Mutating a nanobody against a Corynebacterium YlxR domain-containing protein

A proline was the most distinctive residue of this site, its rigid, nonpolar ring set in a loop of the target, a YlxR domain-containing protein from Corynebacterium. Every structure and binding outcome described here was computed, not measured.

Target sequence: MSERLRLRTCIATRRRLPDTDLLRVVIDRDDPHGRRLVADPQRRLPGRGAWISPTLSALELAERKRAFKRALRTSAPVDTGQVRQYLEAQSGQVTKAEDTALDSYKPELQRKTEH

Starting nanobody (VHH): QVQLVESGGGLVQAGGSLRLSCAASGSIFEAYVVGWYRQAPGKQRDFLAVISVQGGTKYADSVKGRFTISRDNAKNTAYLQMNSLKVEDTAVYYCAARTIINPDRAYWGQGTQVTVSS

The two are predicted to dock like this:
Amino acid sequence: MSERLRLRTCIATRRRLPDTDLLRVVIDRDDPHGRRLVADPQRRLPGRGAWISPTLSALELAERKRAFKRALRTSAPVDTGQVRQYLEAQSGQVTKAEDTALDSYKPELQRKTEH
Amino acid sequence: QVQLVESGGGLVQAGGSLRLSCAASGSIFEAYVVGWYRQAPGKQRDFLAVISVQGGTKYADSVKGRFTISRDNAKNTAYLQMNSLKVEDTAVYYCAARTIINPDRAYWGQGTQVTVSS
């Protein structure tokens, strides 16, 4: 039995990557104007998602290409401020790099994951 | 998913220098936090250095001032410059990469041997 690899396309760079390596972005359901985008790193929020590499450069490229409007099928101008704030807070972090006891990524164990 | 290959290891005399490379393929390298680690026989794996997506660095105290981590995103490669090598630096050296969105999942290379002779 082969494990299913869930690939998504980054809307900015157009590279296909495992969904665990991309940031999902959705329209905030609580925004009454339907324009605010929110980062969904745990892939749990409802609605149509757009996927980007988790870097400020990919966010900026997606903004320049107006890729979020196409991927999210919205005509409204989008507000990427929360996504930028999320990425800025995360981009300088090196959390977990000093923890050498973690073994959460052995290829054999990861390949058992389905869908 | 990212695949990593370390190179640049070998035999060097104490006081010498080596530069290790960690070449990445299969994924977008610029999105990864990259770290260097080592493991000597019979010892636990030690953290050495890490470089963030934005290029910020952090070092273990034992190598600070002697080792320098860097990255070249255009070449999909991270480096560890090791100067003033000591016999106790003898180990297998590993790189590992993880994204900021899934920090518990690191992808490891196979390792490269560094042997420092007195």

Numbering runs sequentially along each chain, without an antibody scheme. Initially, the nanobody's Ala31, Ile100 and Ile101 lay against that proline, the target's Pro54, while its CDR2 and framework met the target's stretch from Ser91 to Thr100. Each candidate was compared with the reference, meaning the best design so far, and its mutations were carried forward only if it replaced that reference.

1. R105S in CDR3 left predicted affinity essentially unchanged. The arginine had only grazed the target's Thr20 and Tyr105, and serine made no lasting contact, so the long, charged side chain apparently contributed little.

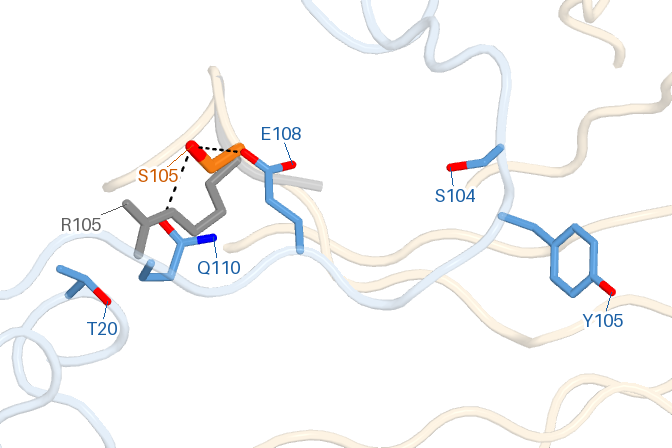
R105S near the target's Thr20 and Tyr105, with the old side chain gray, the new one orange and target residues blue. The close-ups each come from a single predicted structure, whose polar contacts are dashed; the text follows the consensus of the predictions, so the two can differ.

2. A106G, also in CDR3, underperformed in silico. Alanine had rested against the target's Tyr105, whereas the glycine candidate could not be placed reliably. Removing the methyl group may have cost a nonpolar contact and loosened the loop.

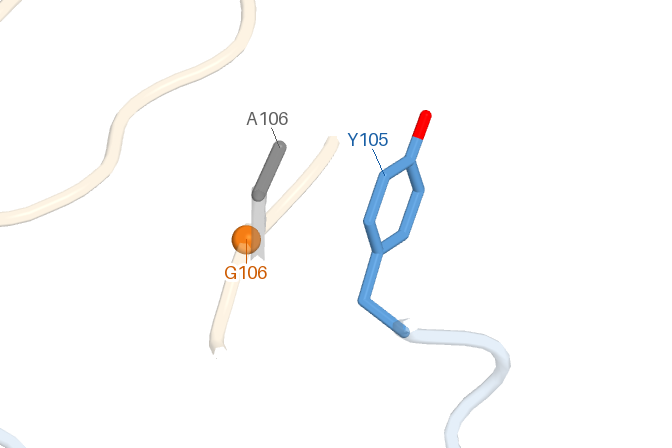
A106G laid onto the earlier pose, beside the target's Tyr105.

3. A106E was expected to reduce affinity sharply. Its binding mode was uncertain, but a carboxylate is costly to shield from water and plausibly made a poor substitute for the methyl group against the target's Tyr105.

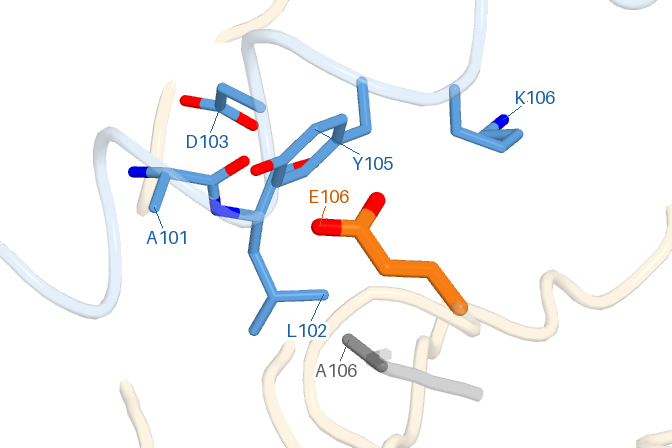
A106E with the target's Leu102, Asp103, Tyr105 and Lys106.

4. With K58Y in CDR2, the candidate underperformed badly in silico. Lysine had formed a salt bridge with the target's Glu98, which a neutral tyrosine could not reproduce. With no dependable model of the complex, the lost charge and the added ring both remained possible causes.

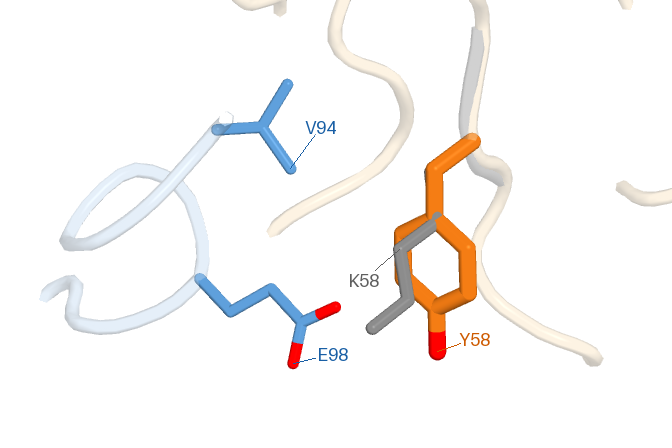
K58Y laid onto the earlier pose, near the target's Val94 and Glu98.

5. V53Y in CDR2 was also expected to reduce affinity greatly. Valine had just brushed the target's Thr55 and Ser91, and tyrosine yielded no convincing pose. The space there was perhaps too tight for an aromatic ring.

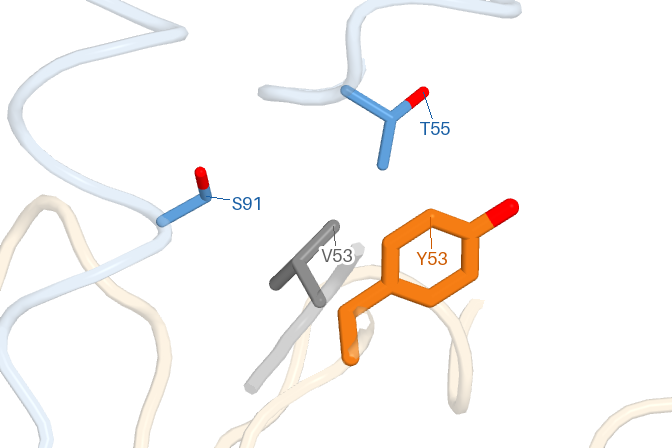
V53Y with the target's Thr55 and Ser91.

6. A106I performed on a par with the reference in silico. Isoleucine lay against the target's Thr100 instead of Tyr105. Elsewhere, the nanobody's Ser27 and Ile28 reached the target's Asp21 while its Thr99 let go. Taken with the glycine and glutamate results, this suggested that position 106 preferred a nonpolar side chain, with some freedom in size.

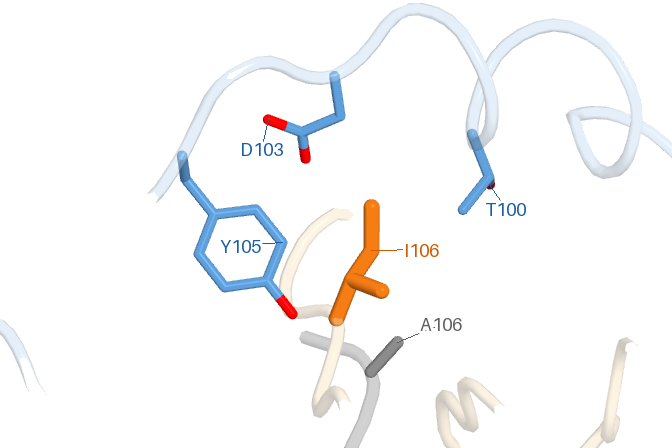
A106I with the target's Thr100, Asp103 and Tyr105.

7. S52R in CDR2 and A106S in CDR3 together underperformed by a wide margin in silico. The original residues had touched the target's Gly92 and Tyr105, respectively, and the new complex could not be modelled reliably. Arginine might have crowded the target's backbone, or serine might have been too polar, but their effects could not be separated.

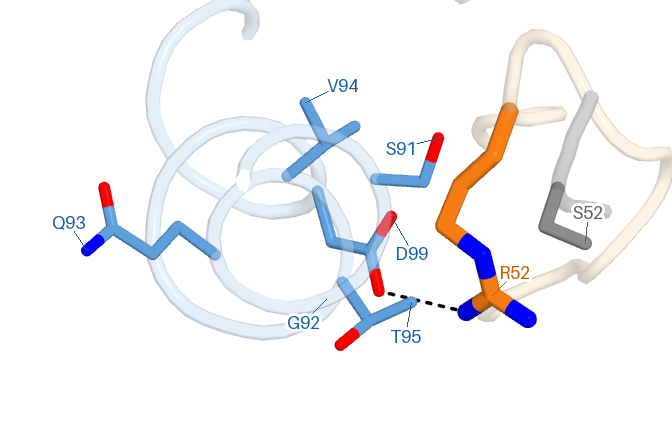
S52R beside the target's Ser91, Gly92, Gln93 and Val94.

8. V33I in CDR1 and Q54L in CDR2 were together expected to enhance affinity greatly, and this candidate became the reference. The pose shifted, with Ile33 meeting the target's Gln93 where valine had met Val94. Leu54 kept glutamine's contact with the target's Ser91 and added a backbone-to-backbone hydrogen bond to it. The nanobody's Ser27 and Arg98 gained hydrogen bonds to the target's Asp21 and Thr95 backbone, respectively, while the salt bridge from its Lys58 to Glu98 disappeared. The more hydrophobic pair may have seated the loops better, though neither mutation could be credited alone.

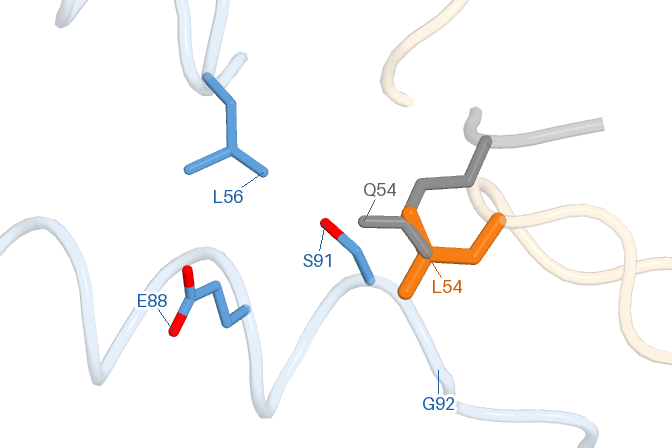
Q54L with the target's Leu56, Glu88, Ser91 and Gly92.

9. Pairing I100Y with Y107W in CDR3 was expected to reduce affinity steeply. Ile100 had nestled against the target's Pro54 and Gln90, while Tyr107 had no persistent contact in this reference. No trustworthy pose emerged. Crowding near the proline was plausible, but tryptophan could also have been responsible.

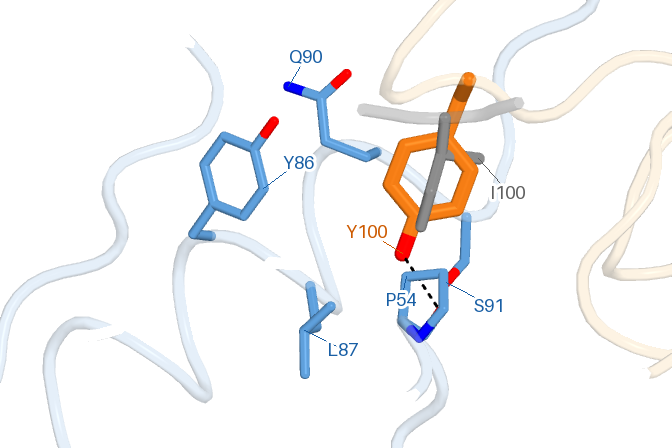
I100Y among the target's Pro54, Tyr86, Leu87, Gln90 and Ser91.

10. V53A outperformed the reference in silico and replaced it. Like valine in the shifted pose, alanine sat against the target's Ser91 and shared a backbone hydrogen bond with it. The gains came nearby, where the nanobody's Ile100 reached Ser91 and its backbone hydrogen-bonded to the target's Gln90 and Gln93, although contacts with the target's Thr55 and Asp21 were lost elsewhere. A smaller side chain probably allowed a closer approach, consistent with tyrosine's poor showing here.

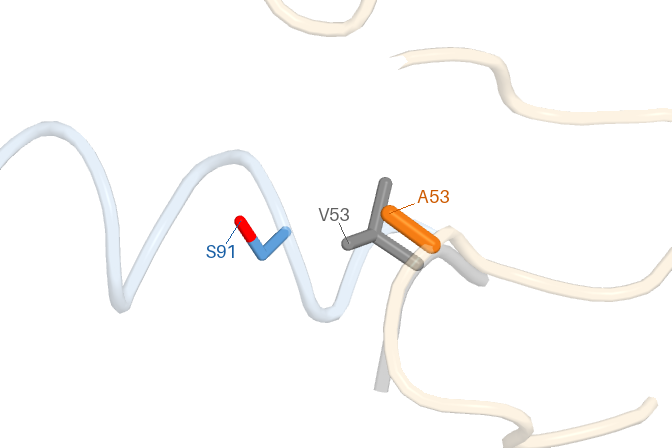
V53A beside the target's Ser91.

11. R105Y underperformed heavily in silico. Neither arginine nor tyrosine held a stable contact with the target, so direct interactions did not explain it. The nanobody's Ile33 and Ile100 both lost their hold on the target's Gln93, hinting at an indirect effect on loop shape.

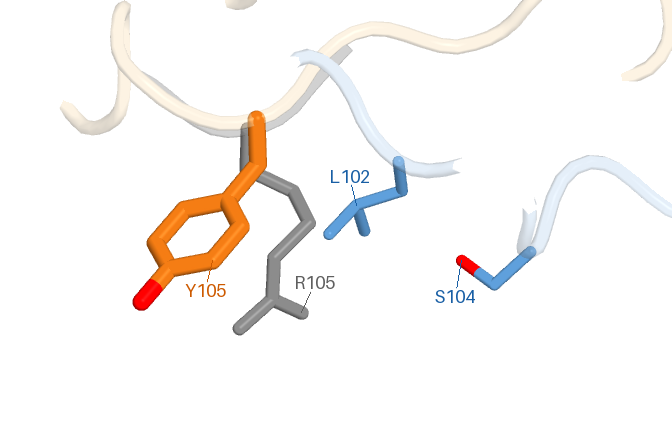
R105Y with the target's Leu102 and Ser104.

12. For I100N combined with Y107H, the prediction was much reduced affinity. Ile100 had contacted the target's Pro54, Gln90, Ser91 and Gln93, and Tyr107 now leaned on the target's Tyr105. The candidate's pose was unresolved. Both replacements were more polar and may have weakened this packing, in unknown proportions.

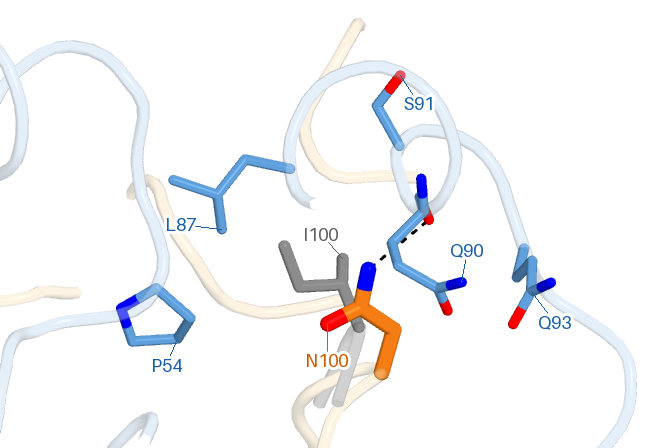
I100N among the target's Pro54, Leu87, Gln90, Ser91 and Gln93.

13. T99L in CDR3 was expected to enhance affinity and was kept in the new reference. Threonine had scarcely reached the target's Thr20, whereas leucine lay against its Asp21. Leucine cannot pair with a charge, so the benefit presumably came from a longer side chain filling space. That apparently outweighed a lost contact between the nanobody's Trp108 and the target's Leu102.

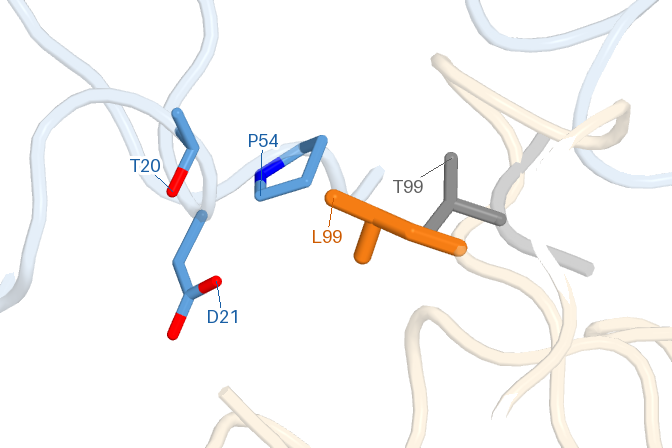
T99L with the target's Thr20, Asp21 and Pro54.

14. I28L in CDR1 made no real difference to predicted affinity. Isoleucine had touched the target's Leu17 and Ser53, while leucine touched Leu17, Asp21 and Pro54. The nanobody's Ile101 gained the target's Leu22, but its Ser27 lost the hydrogen bond to Asp21, in what looked like an even trade.

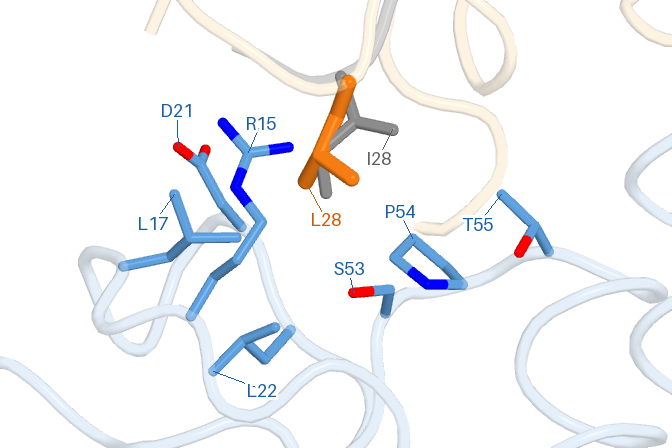
I28L with the target's Leu17, Asp21, Ser53 and Pro54.

15. The I101F candidate, altered in CDR3, underperformed severely in silico. Phenylalanine retained isoleucine's contacts with the target's Leu23, Pro54 and Tyr86 and extended to Leu22 and Pro41. However, the nanobody's Arg98 lost its hydrogen bonds to the target's Thr95. The ring may have occupied this hydrophobic pocket at the expense of the rest of the loop's fit.

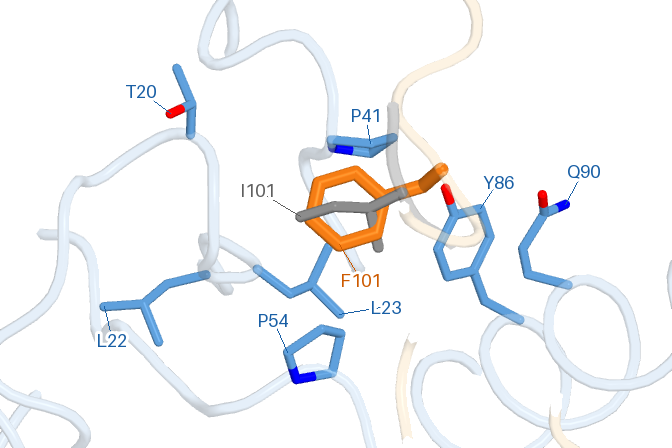
I101F among the target's Leu22, Leu23, Pro41, Pro54 and Tyr86.

16. I28Y was expected to reduce affinity. Tyrosine preserved the contacts with the target's Leu17 and Ser53, reached Arg15 and hydrogen-bonded to Thr13. Those additions did not account for the decline, though the ring may have been awkwardly large.

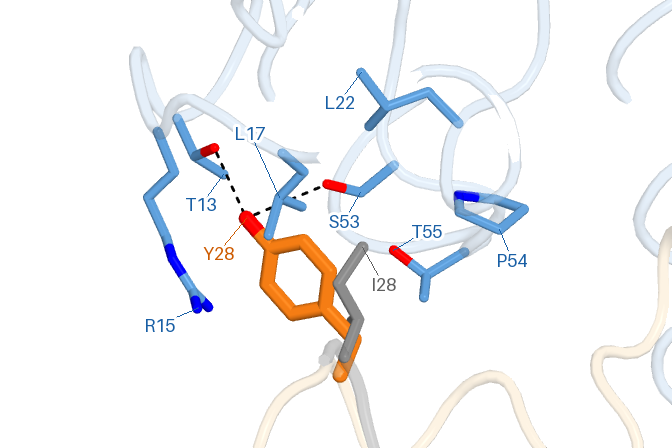
I28Y with the target's Thr13, Arg15, Leu17 and Ser53.

17. I28V roughly matched the reference in silico. The shorter valine kept the target's Ser53 but no longer reached Leu17, while the nanobody's Leu99 gained a contact with Pro54. Position 28 thus seemed to accept several aliphatic shapes.

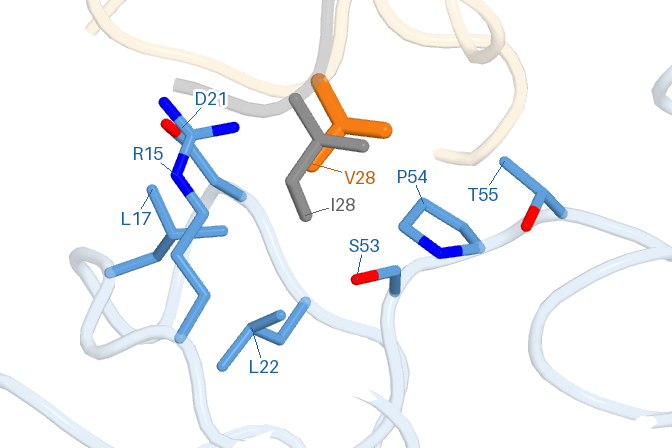
I28V with the target's Leu17, Ser53 and Pro54.

18. S27R in CDR1 with I101V in CDR3 was expected to reduce affinity substantially. Arginine replaced serine's hydrogen bond to the target's Asp21 with a salt bridge and touched Leu17 and Pro18. Valine kept the target's Pro54 and Tyr86 but lost Leu23. The pose moved, and the nanobody's Arg98 lost its bond to the target's Thr95 backbone. Either an underfilled pocket or the repositioning of CDR1 could have been at fault.

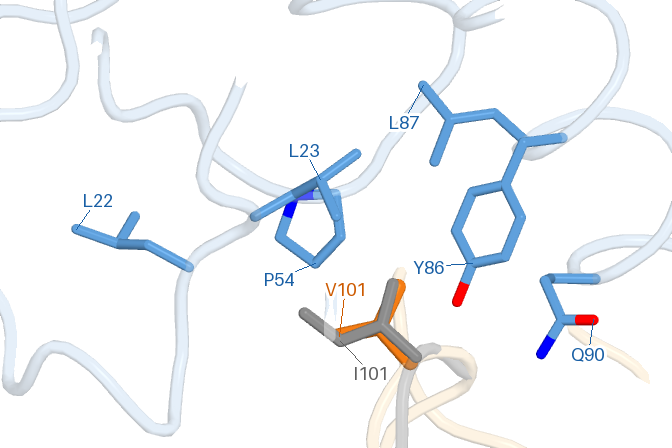
I101V among the target's Leu23, Pro54 and Tyr86.

19. S52V underperformed the reference in silico. Valine kept serine's contact with the target's Gly92 and added Val94, and the salt bridge from the nanobody's Lys58 to Glu98 returned. Yet the nanobody's Ile33, Phe47 and Arg98 lost their respective contacts with the target's Gln93, Lys96 and Thr95 backbone. The branched side chain probably nudged that target segment out of place.

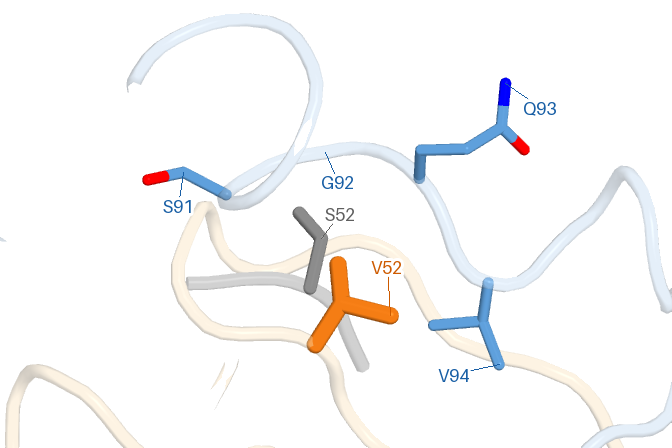
S52V beside the target's Ser91, Gly92, Gln93 and Val94.

The best design overall was candidate 13, carrying V33I, V53A, Q54L and T99L. It far outperformed the starting nanobody in silico, and its interface was predicted with confidence.

Final nanobody: QVQLVESGGGLVQAGGSLRLSCAASGSIFEAYIVGWYRQAPGKQRDFLAVISALGGTKYADSVKGRFTISRDNAKNTAYLQMNSLKVEDTAVYYCAARLIINPDRAYWGQGTQVTVSS

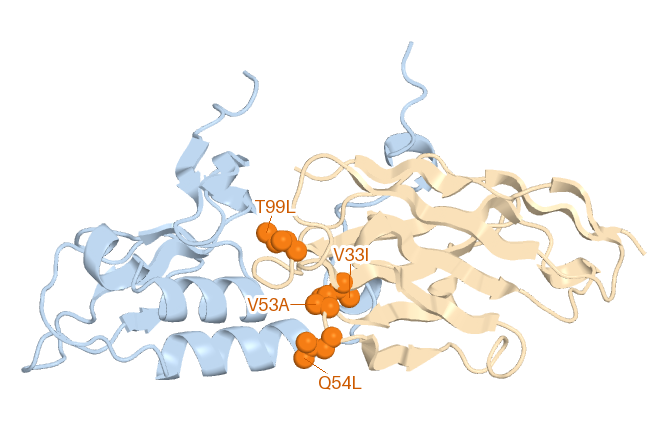
The final complex, with the target pale blue, the nanobody pale orange and the mutated side chains as orange spheres.

The predictions favored a binder that covered the target's Pro54 with medium-sized aliphatic side chains. The nanobody's Ile101 filled the pocket of Leu23, Pro54 and Tyr86, with Ile100 alongside, Leu99 against Asp21, and isoleucine, leucine or valine at position 28.

They also favored a close fit along the target's Gln90 to Ala97. That meant small residues at nanobody positions 52 and 53, the Ile33 and Leu54 pair, backbone hydrogen bonds to Ser91, and Arg98 bonded to Thr95. Earlier comparisons supported a nonpolar side chain at nanobody position 106.

The changes to avoid were aromatic replacements at nanobody positions 28, 53, 58, 101 and 105, valine at 52, and glycine or glutamate at 106. Extra contacts, even salt bridges, did not bring higher predicted affinity when they came at the cost of the hydrogen bond to the target's Thr95 backbone.